Side-chain replacements at a nanobody interface with a Microbispora peptidase

The starting design was a 119-residue nanobody modelled against a peptidase from Microbispora, where it sat on a surface made mostly of loops. Structures and outcomes alike were computed rather than measured, with each verdict on binding drawn from a predicted interface.

Target sequence: MVITAGHCVKLNGAFHANWVFVPGYDQGNRPNGTWPATTLLTTAQWNSGENMNYDVAAAVVAPQGGKSLTDVVGGQGVAFNQPRGRQTYAFGYPAGGPYDGSRLVYCSGRTFDDYLSSQDQGLSCGMTGGASGGPWFVNFSESTGGGMLNSVNSFKYNFASYWMFGPYFGPEAEAVYNTAQNAALT

Starting design: EVQLVESGGGLVQPGGSLRLSCAASGRTFSKYSFGWFRQAPGQEREFVALIRYDGSRTDYSDSAKGRFTISRDNAKNTVYLQMNSLKPEDTGVYFCAAIYLKGKVYEYWGQGTQVTVSS

The two are predicted to dock like this:
Amino acid sequence: MVITAGHCVKLNGAFHANWVFVPGYDQGNRPNGTWPATTLLTTAQWNSGENMNYDVAAAVVAPQGGKSLTDVVGGQGVAFNQPRGRQTYAFGYPAGGPYDGSRLVYCSGRTFDDYLSSQDQGLSCGMTGGASGGPWFVNFSESTGGGMLNSVNSFKYNFASYWMFGPYFGPEAEAVYNTAQNAALT
Amino acid sequence: EVQLVESGGGLVQPGGSLRLSCAASGRTFSKYSFGWFRQAPGQEREFVALIRYDGSRTDYSDSAKGRFTISRDNAKNTVYLQMNSLKPEDTGVYFCAAIYLKGKVYEYWGQGTQVTVSS
């Protein structure tokens, strides 16, 4: 499965068609091919009301040539129900200036609570539009590239270009993951 | 979808007080979180205070803590900023913002009201 933002799979009451994952994308190169989703899943709260507190989704992808996506590119662990305020690495492909959407970019720092309009976590991060759905890792090792997925890039306030927000991975996100995991096993 | 009009700005001496008002027009005042922001000449707009849509949280910049109080009156569709112990550094244009999250971020801004703290 691929974990992403709810708005990356459903927005304005409609699920997106022809959703694909391109692992290892770099400046037009697709070294690990293109993996279409067979199933798109989101939280009940995003599905019913596009609630920004629950902007989480999973895309189930079918095996290709008898291999799962994880067999080809590896996987990362996922962490739910964790303490807030942890050291975090967030990744994405921002497309708004100064970026062009072609390269992987990251931000890092300790998260903080959104005091304004959501129950999400914030991160000091200047990534622009196009970074949506990019992973947030705790326990990330720069030397191994390993970490535990703990959120995704969800939104920015227009007045604060230097902050990125991601949903808290609570029971609602865990339910999406478990449903997607079972769908992938069957 | 909401229009905001700030008022209550003016010239005040250091140590003085002002109360800013932000009148919101529209049917759905209670769904918005509100913030006060300020901008001095040649500077970026900076956060001053916020109040959540449900009234459960308020927060303040370090420079505003202990001197400024944000409040909301849902019956009057109005947000307030009580500013006490004003300093020359508080001089700027004060903007009210209404913020709503559903599917994306919606931000609506007033025109601003001038606050000048000067002897």

Numbering runs sequentially along each chain, not by an antibody scheme, and residues belong to the binder unless assigned to the target. CDR1 and CDR2 met the target loop from Tyr115 to Ser118: Ser33 and Arg52 made hydrogen bonds to it, while Leu50, Arg57 and Asp59 lay against target Tyr115. In CDR3, Ile99, Leu101 and Val105 together covered target Met52, Leu116, Phe155 and Tyr157, and Gly103 and Glu107 bonded to the target backbone. Framework residues Phe37 and Trp109 rested on target Phe159. Each round was built on, and compared with, the best design so far, called the reference.

In round 1, R52L/G103N was predicted to disfavor binding strongly. Arg52 had hydrogen-bonded to the backbone of target Ser118, and Gly103 had paired backbone to backbone with target Glu50. The variant had no reliable pose. Leucine cannot donate a side-chain hydrogen bond and asparagine needs more room than glycine, so either could have been responsible.

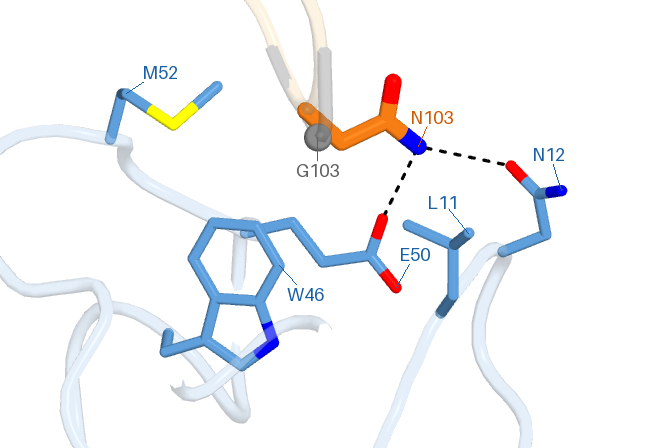
G103N near target Trp46, Glu50 and Met52, with the old residue in gray, the new side chain in orange and target residues in blue. Each close-up shows one of several predicted models, with close polar atoms joined by dashes; the description keeps to bonds found in a majority of the models.

In round 2, modelled binding by the K102E/V105P variant trailed that of the reference. Glu102, like the lysine, only grazed target Gly49, Glu50 and Met52, and Pro105 kept the valine's contacts with target Phe155 and Tyr157. The contacts did not explain the loss, although repulsion from target Glu50 or a stiffened CDR3 was plausible.

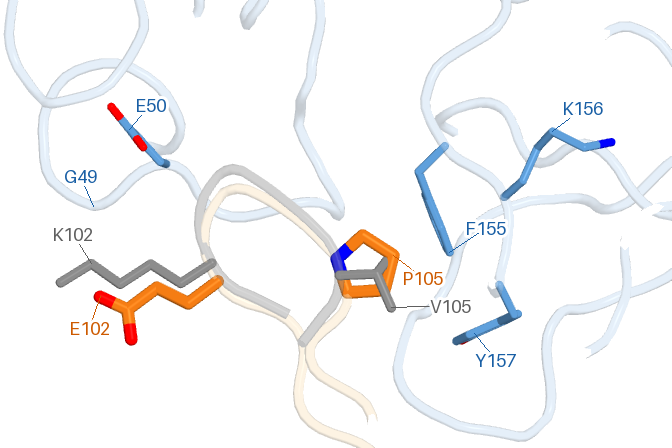
K102E/V105P with target Gly49, Glu50, Phe155 and Tyr157.

Round 3 introduced F34I/L50Q, which greatly worsened predicted binding. Phe34 had made no steady target contact, whereas Leu50 had lain against target Tyr115 and Leu116. The variant could not be placed with confidence. A polar amide may have suited that hydrophobic patch poorly, or losing Phe34 may have unsettled the nanobody's core.

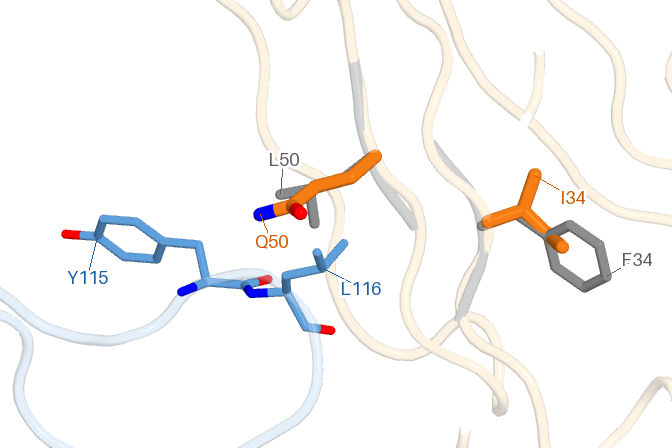
F34I/L50Q laid onto the reference pose, beside target Tyr115 and Leu116.

Carrying R57M/E107P in round 4, the binder formed a computed interaction far weaker than that of the reference. Arg57 had touched target Tyr115, and Glu107 had lain along target Asn158 and Phe159, bonding to the backbone of the former. No dependable pose emerged. Proline cannot replace the carboxylate as a hydrogen-bond acceptor, which may account for part of the loss.

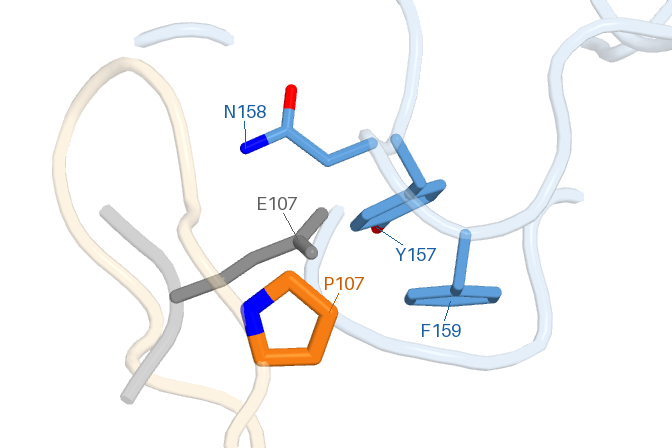
E107P with target Tyr157, Asn158 and Phe159.

In round 5, the K102N/E107N variant seemed, in the prediction, to bind much less strongly than the reference. Its placement was uncertain. Lys102 had been peripheral, so the likelier cause lay at position 107, where a shorter, neutral amide might not hold the backbone of target Asn158.

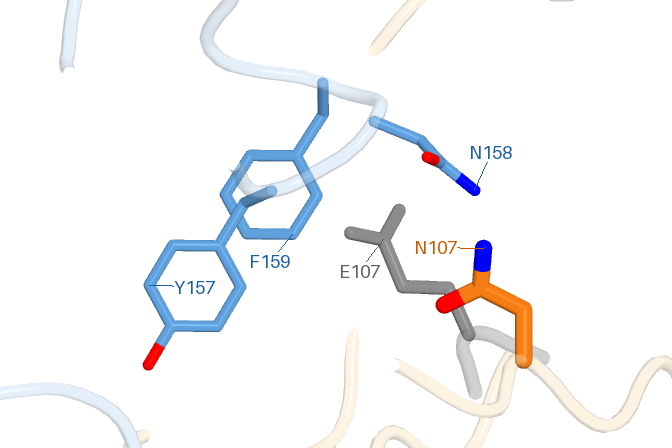
E107N with target Tyr157, Asn158 and Phe159.

In round 6, the modelled interaction of the G103K/V105P variant lost considerable strength against the reference. Gly103 had bonded to target Glu50 and Val105 had covered target Phe155 and Tyr157, but the new contacts could not be resolved. Both replacements restrict backbone freedom and may have reshaped CDR3.

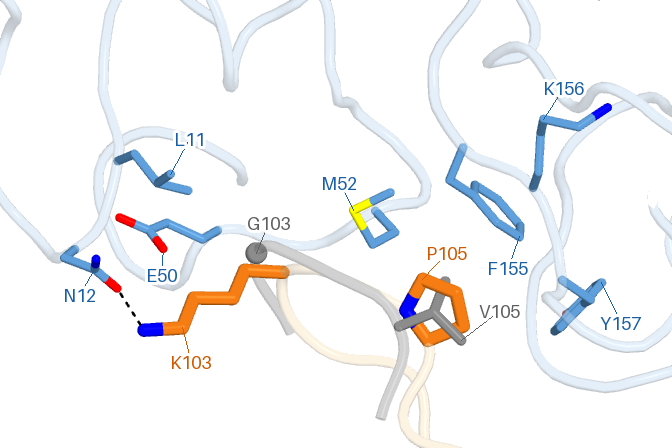
G103K/V105P with target Glu50, Met52, Phe155 and Tyr157.

Applied to the reference in round 7, I99L/K102Y disfavored predicted binding. Ile99 had contacted target Leu116 and Tyr157, with Lys102 at the rim of the site. Without a trustworthy pose, the effect of altered branching at 99 could not be separated from that of a ring at 102.

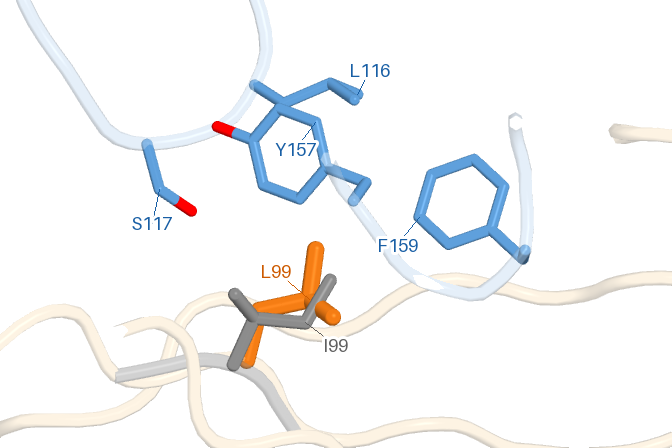
I99L with target Leu116, Tyr157 and Phe159.

In round 8, predicted binding by the D59Y/I99Y variant surpassed that of the reference. Tyr59 kept the aspartate's contact with target Tyr115 and also reached target Trp163. Tyr99 retained target Leu116 and Tyr157 as partners and added target Phe159, which Phe47 and Leu50 now met too. Arg52 gained a bond to the backbone of target Leu116, while Arg57 left target Tyr115 and Glu107 lost its bond to target Asn158. The larger rings probably filled this aromatic surface better, though neither could be credited alone. The variant became the reference.

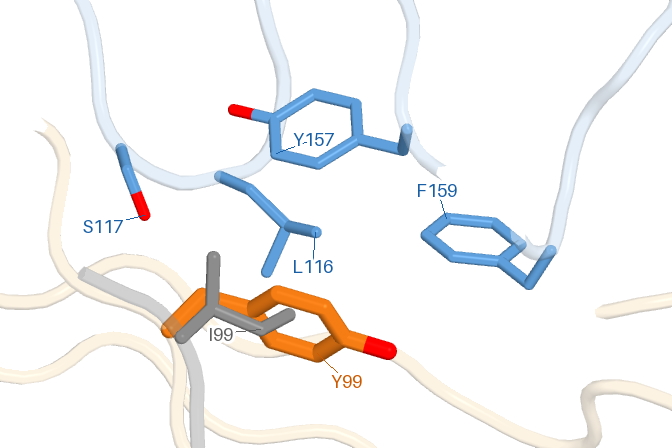
I99Y with target Leu116, Tyr157 and Phe159.

Round 9 brought Y53F/Y99K, which sharply worsened computed binding and left no reliable pose. Tyr53 had rested on target Ser117, and Tyr99 among target Leu116, Tyr157 and Phe159. Burying a charge among those nonpolar side chains was a plausible cause, though the hydroxyl lost at 53 may also have mattered.

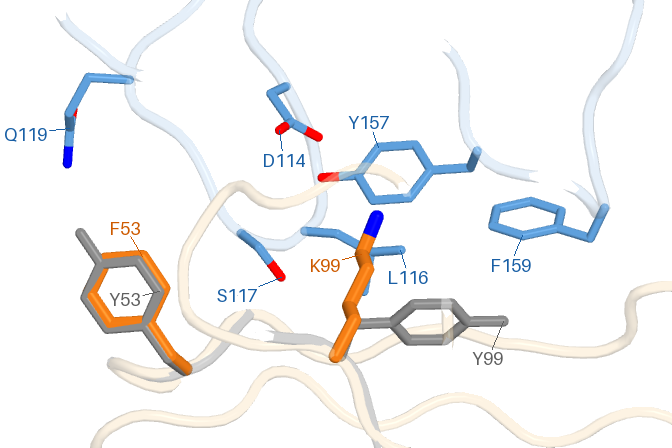
Y53F/Y99K laid onto the reference pose, with target Leu116, Ser117, Tyr157 and Phe159.

With R52W/L101M in round 10, the binder made a far weaker predicted interaction than the reference. Arg52 had bonded to the backbone of target Asp114, Leu116 and Ser118, and Leu101 had covered target Met52, Ser117 and Phe155. The new pose was uncertain, but a rigid indole was unlikely to reproduce the spread of hydrogen bonds that arginine offers a loop.

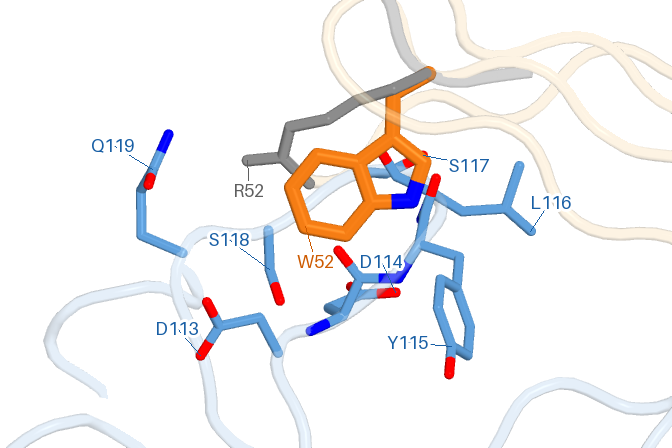
R52W laid onto the reference pose, along target residues Asp113 to Gln119.

In round 11, the Y59L/V105A variant appeared in the model to bind far less strongly than the reference. Leu59 only skimmed target Tyr115 and Trp163, where the tyrosine had packed. Ala105 lost the valine's contact with target Tyr157 and scarcely reached target Phe155, and Tyr99 also parted from target Tyr157. The smaller side chains presumably left both aromatic patches underfilled.

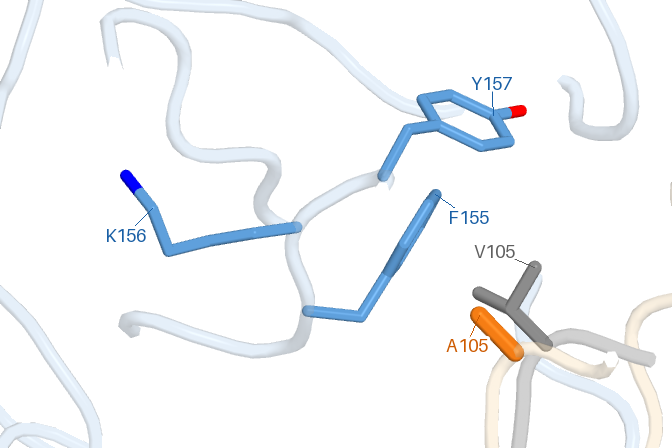
V105A with target Phe155, Lys156 and Tyr157.

In round 12, the computed interaction of the L50Y/G103L variant lost much of the reference's strength. Leu50 had touched target Leu116 and Phe159, and Gly103 had bonded to target Glu50. No pose could be trusted, but added bulk may have crowded either site.

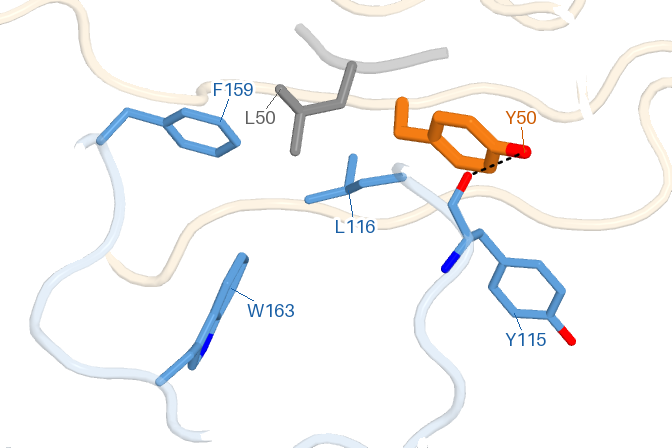
L50Y with target Tyr115, Leu116, Phe159 and Trp163.

In round 13, I51F/Y53R was predicted to disfavor binding heavily. Ile51 had brushed target Tyr115 and Leu116, and Tyr53 had lain on target Ser117, but neither new residue held a steady contact. Ser33 also lost its packing against target Leu116 and its bond to target Ser117, while Phe47 moved from target Phe159 to target Tyr115. These shifts did not clearly explain so large a loss.

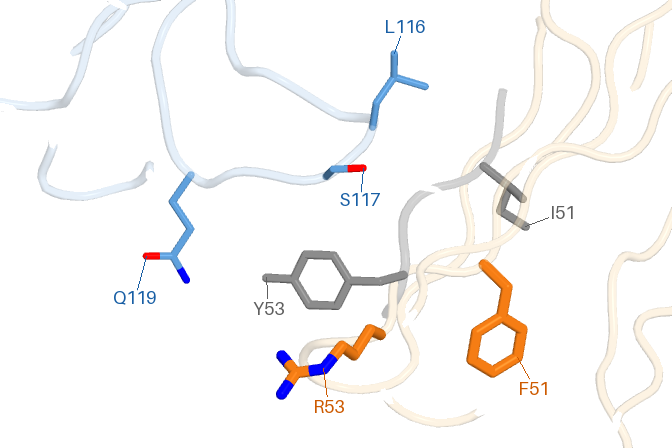
I51F/Y53R with target Leu116, Ser117 and Gln119.

In round 14, modelled binding by the F34H/Y59D variant fell behind that of the reference. Position 34 stayed at the margin of target Leu116. Asp59 lost the tyrosine's reach to target Trp163 and hardly met target Tyr115, and Arg52 lost its bond to target Leu116. This fitted a preference for a ring at 59, although His34 may have contributed.

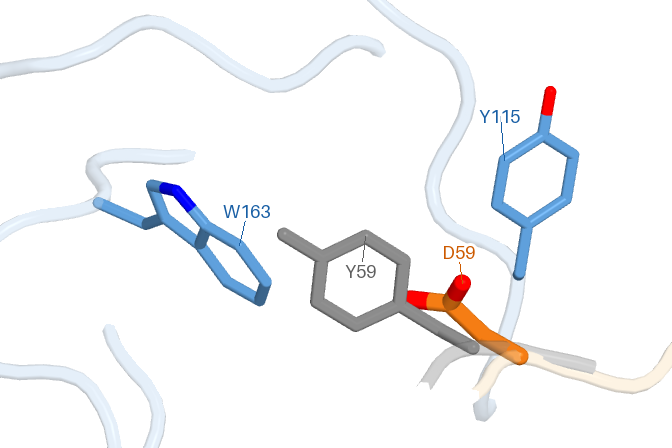
Y59D with target Tyr115 and Trp163.

Round 15 introduced F34I/L50K, which severely worsened predicted binding. Phe34 had only grazed target Leu116, while Leu50 had sat against target Leu116 and Phe159. The variant had no dependable placement. Lysine probably suited that nonpolar site poorly, but, as in round 3, the effect of F34I could not be separated.

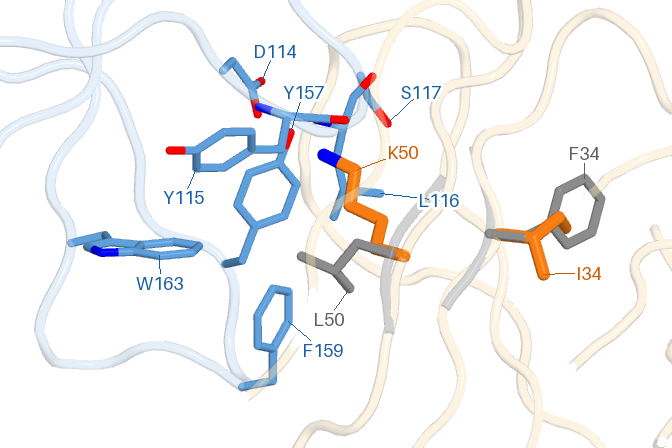
F34I/L50K laid onto the reference pose, with target Tyr115, Leu116 and Phe159.

Carrying Y53E/Y99F in round 16, the binder formed a predicted interaction far stronger than that of the reference. Glu53 gave up the tyrosine's contact with target Ser117, and Phe99 remained against target Leu116, Tyr157 and Phe159. Arg52 now lay on target Ser117 and bonded to its backbone. Ser33 and Phe47 shifted as in round 13, so those shifts alone could not account for either outcome. Removing a hydroxyl from nonpolar surroundings may have helped, as may an acidic neighbor for Arg52, but neither replacement was isolated. The variant became the reference, with Tyr59 retained.

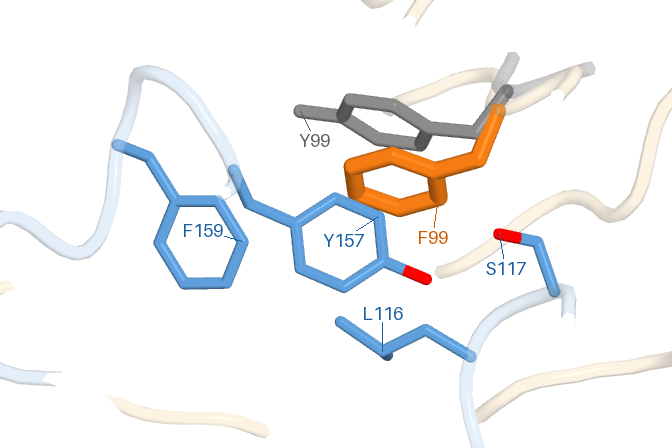
Y99F with target Leu116, Tyr157 and Phe159.

In round 17, the Y59G/G103A variant was computed to bind much less strongly than the reference. Gly59 lost the tyrosine's contact with target Tyr115, whereas Ala103 kept the backbone bond to target Glu50 and added packing there. Arg52 no longer lay against target Leu116, nor Glu107 against target Phe159. The missing ring was the more evident explanation, though strain from alanine remained possible.

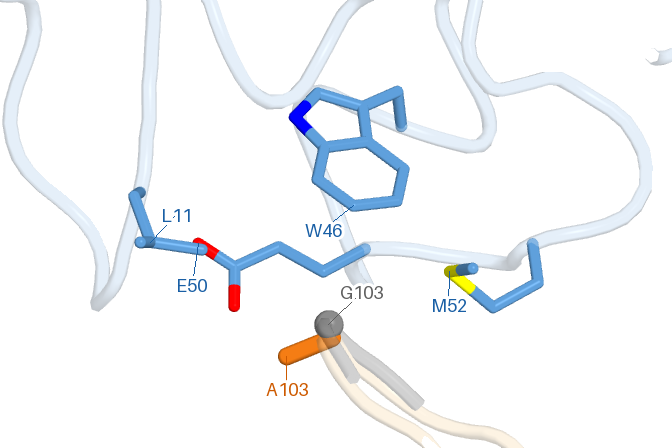
G103A with target Leu11, Trp46, Glu50 and Met52.

In round 18, the modelled interaction of the S33N/F99Y variant weakened greatly against the reference. Asn33 kept the serine's bond to the backbone of target Leu116 and added one to target Ser117, while Arg52 lost its own bond to that serine. Tyr99 stayed on target Tyr157 and Phe159, but both it and Arg52 ceased to pack against target Leu116. Asparagine may have displaced Arg52, or the restored hydroxyl may have shifted the ring.

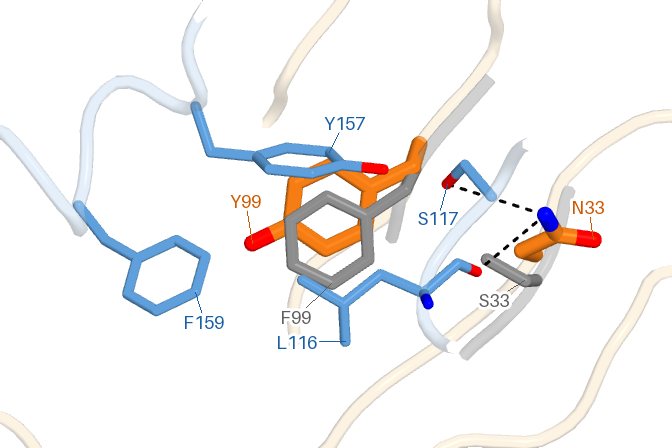
S33N/F99Y with target Leu116, Ser117, Tyr157 and Phe159.

The best design overall came from round 16. It differed from the start by Y53E/D59Y/I99F and was predicted to bind far better, with a confidently modelled interface.

Final design: EVQLVESGGGLVQPGGSLRLSCAASGRTFSKYSFGWFRQAPGQEREFVALIREDGSRTYYSDSAKGRFTISRDNAKNTVYLQMNSLKPEDTGVYFCAAFYLKGKVYEYWGQGTQVTVSS

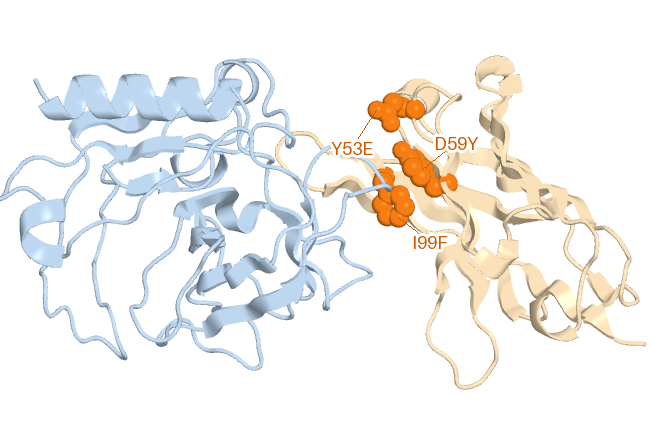
The whole final complex, with the target in pale blue, the binder in pale orange and the Y53E/D59Y/I99F side chains as orange spheres.

Because replacements came in pairs, the preferences of single positions remained inferences. The predictions favored aromatic rings at two binder positions: phenylalanine at 99, against target Leu116, Tyr157 and Phe159, and tyrosine at 59, against target Tyr115. Around them, the favored design kept medium-sized hydrophobic residues, with Leu50 on target Leu116 and both Leu101 and Val105 on target Phe155 and Tyr157. Framework rings completed the cover, Phe37 and Trp109 on target Phe159 and Phe47 on target Tyr115.

The predictions also favored hydrogen bonds to the backbone of the target's loops: a small Ser33 and a long, donating Arg52 at target Leu116 to Ser118, a flexible Gly103 at target Glu50, and an accepting Glu107 at target Asn158 and Phe159. Glu53 accompanied the large predicted gain without a steady contact of its own. The predictions disfavored variants with a charge at 99, polar or bulky residues at 50, smaller side chains at 59, alanine or proline at 105, any tested side chain at 103, or the loss of Arg52 or Glu107.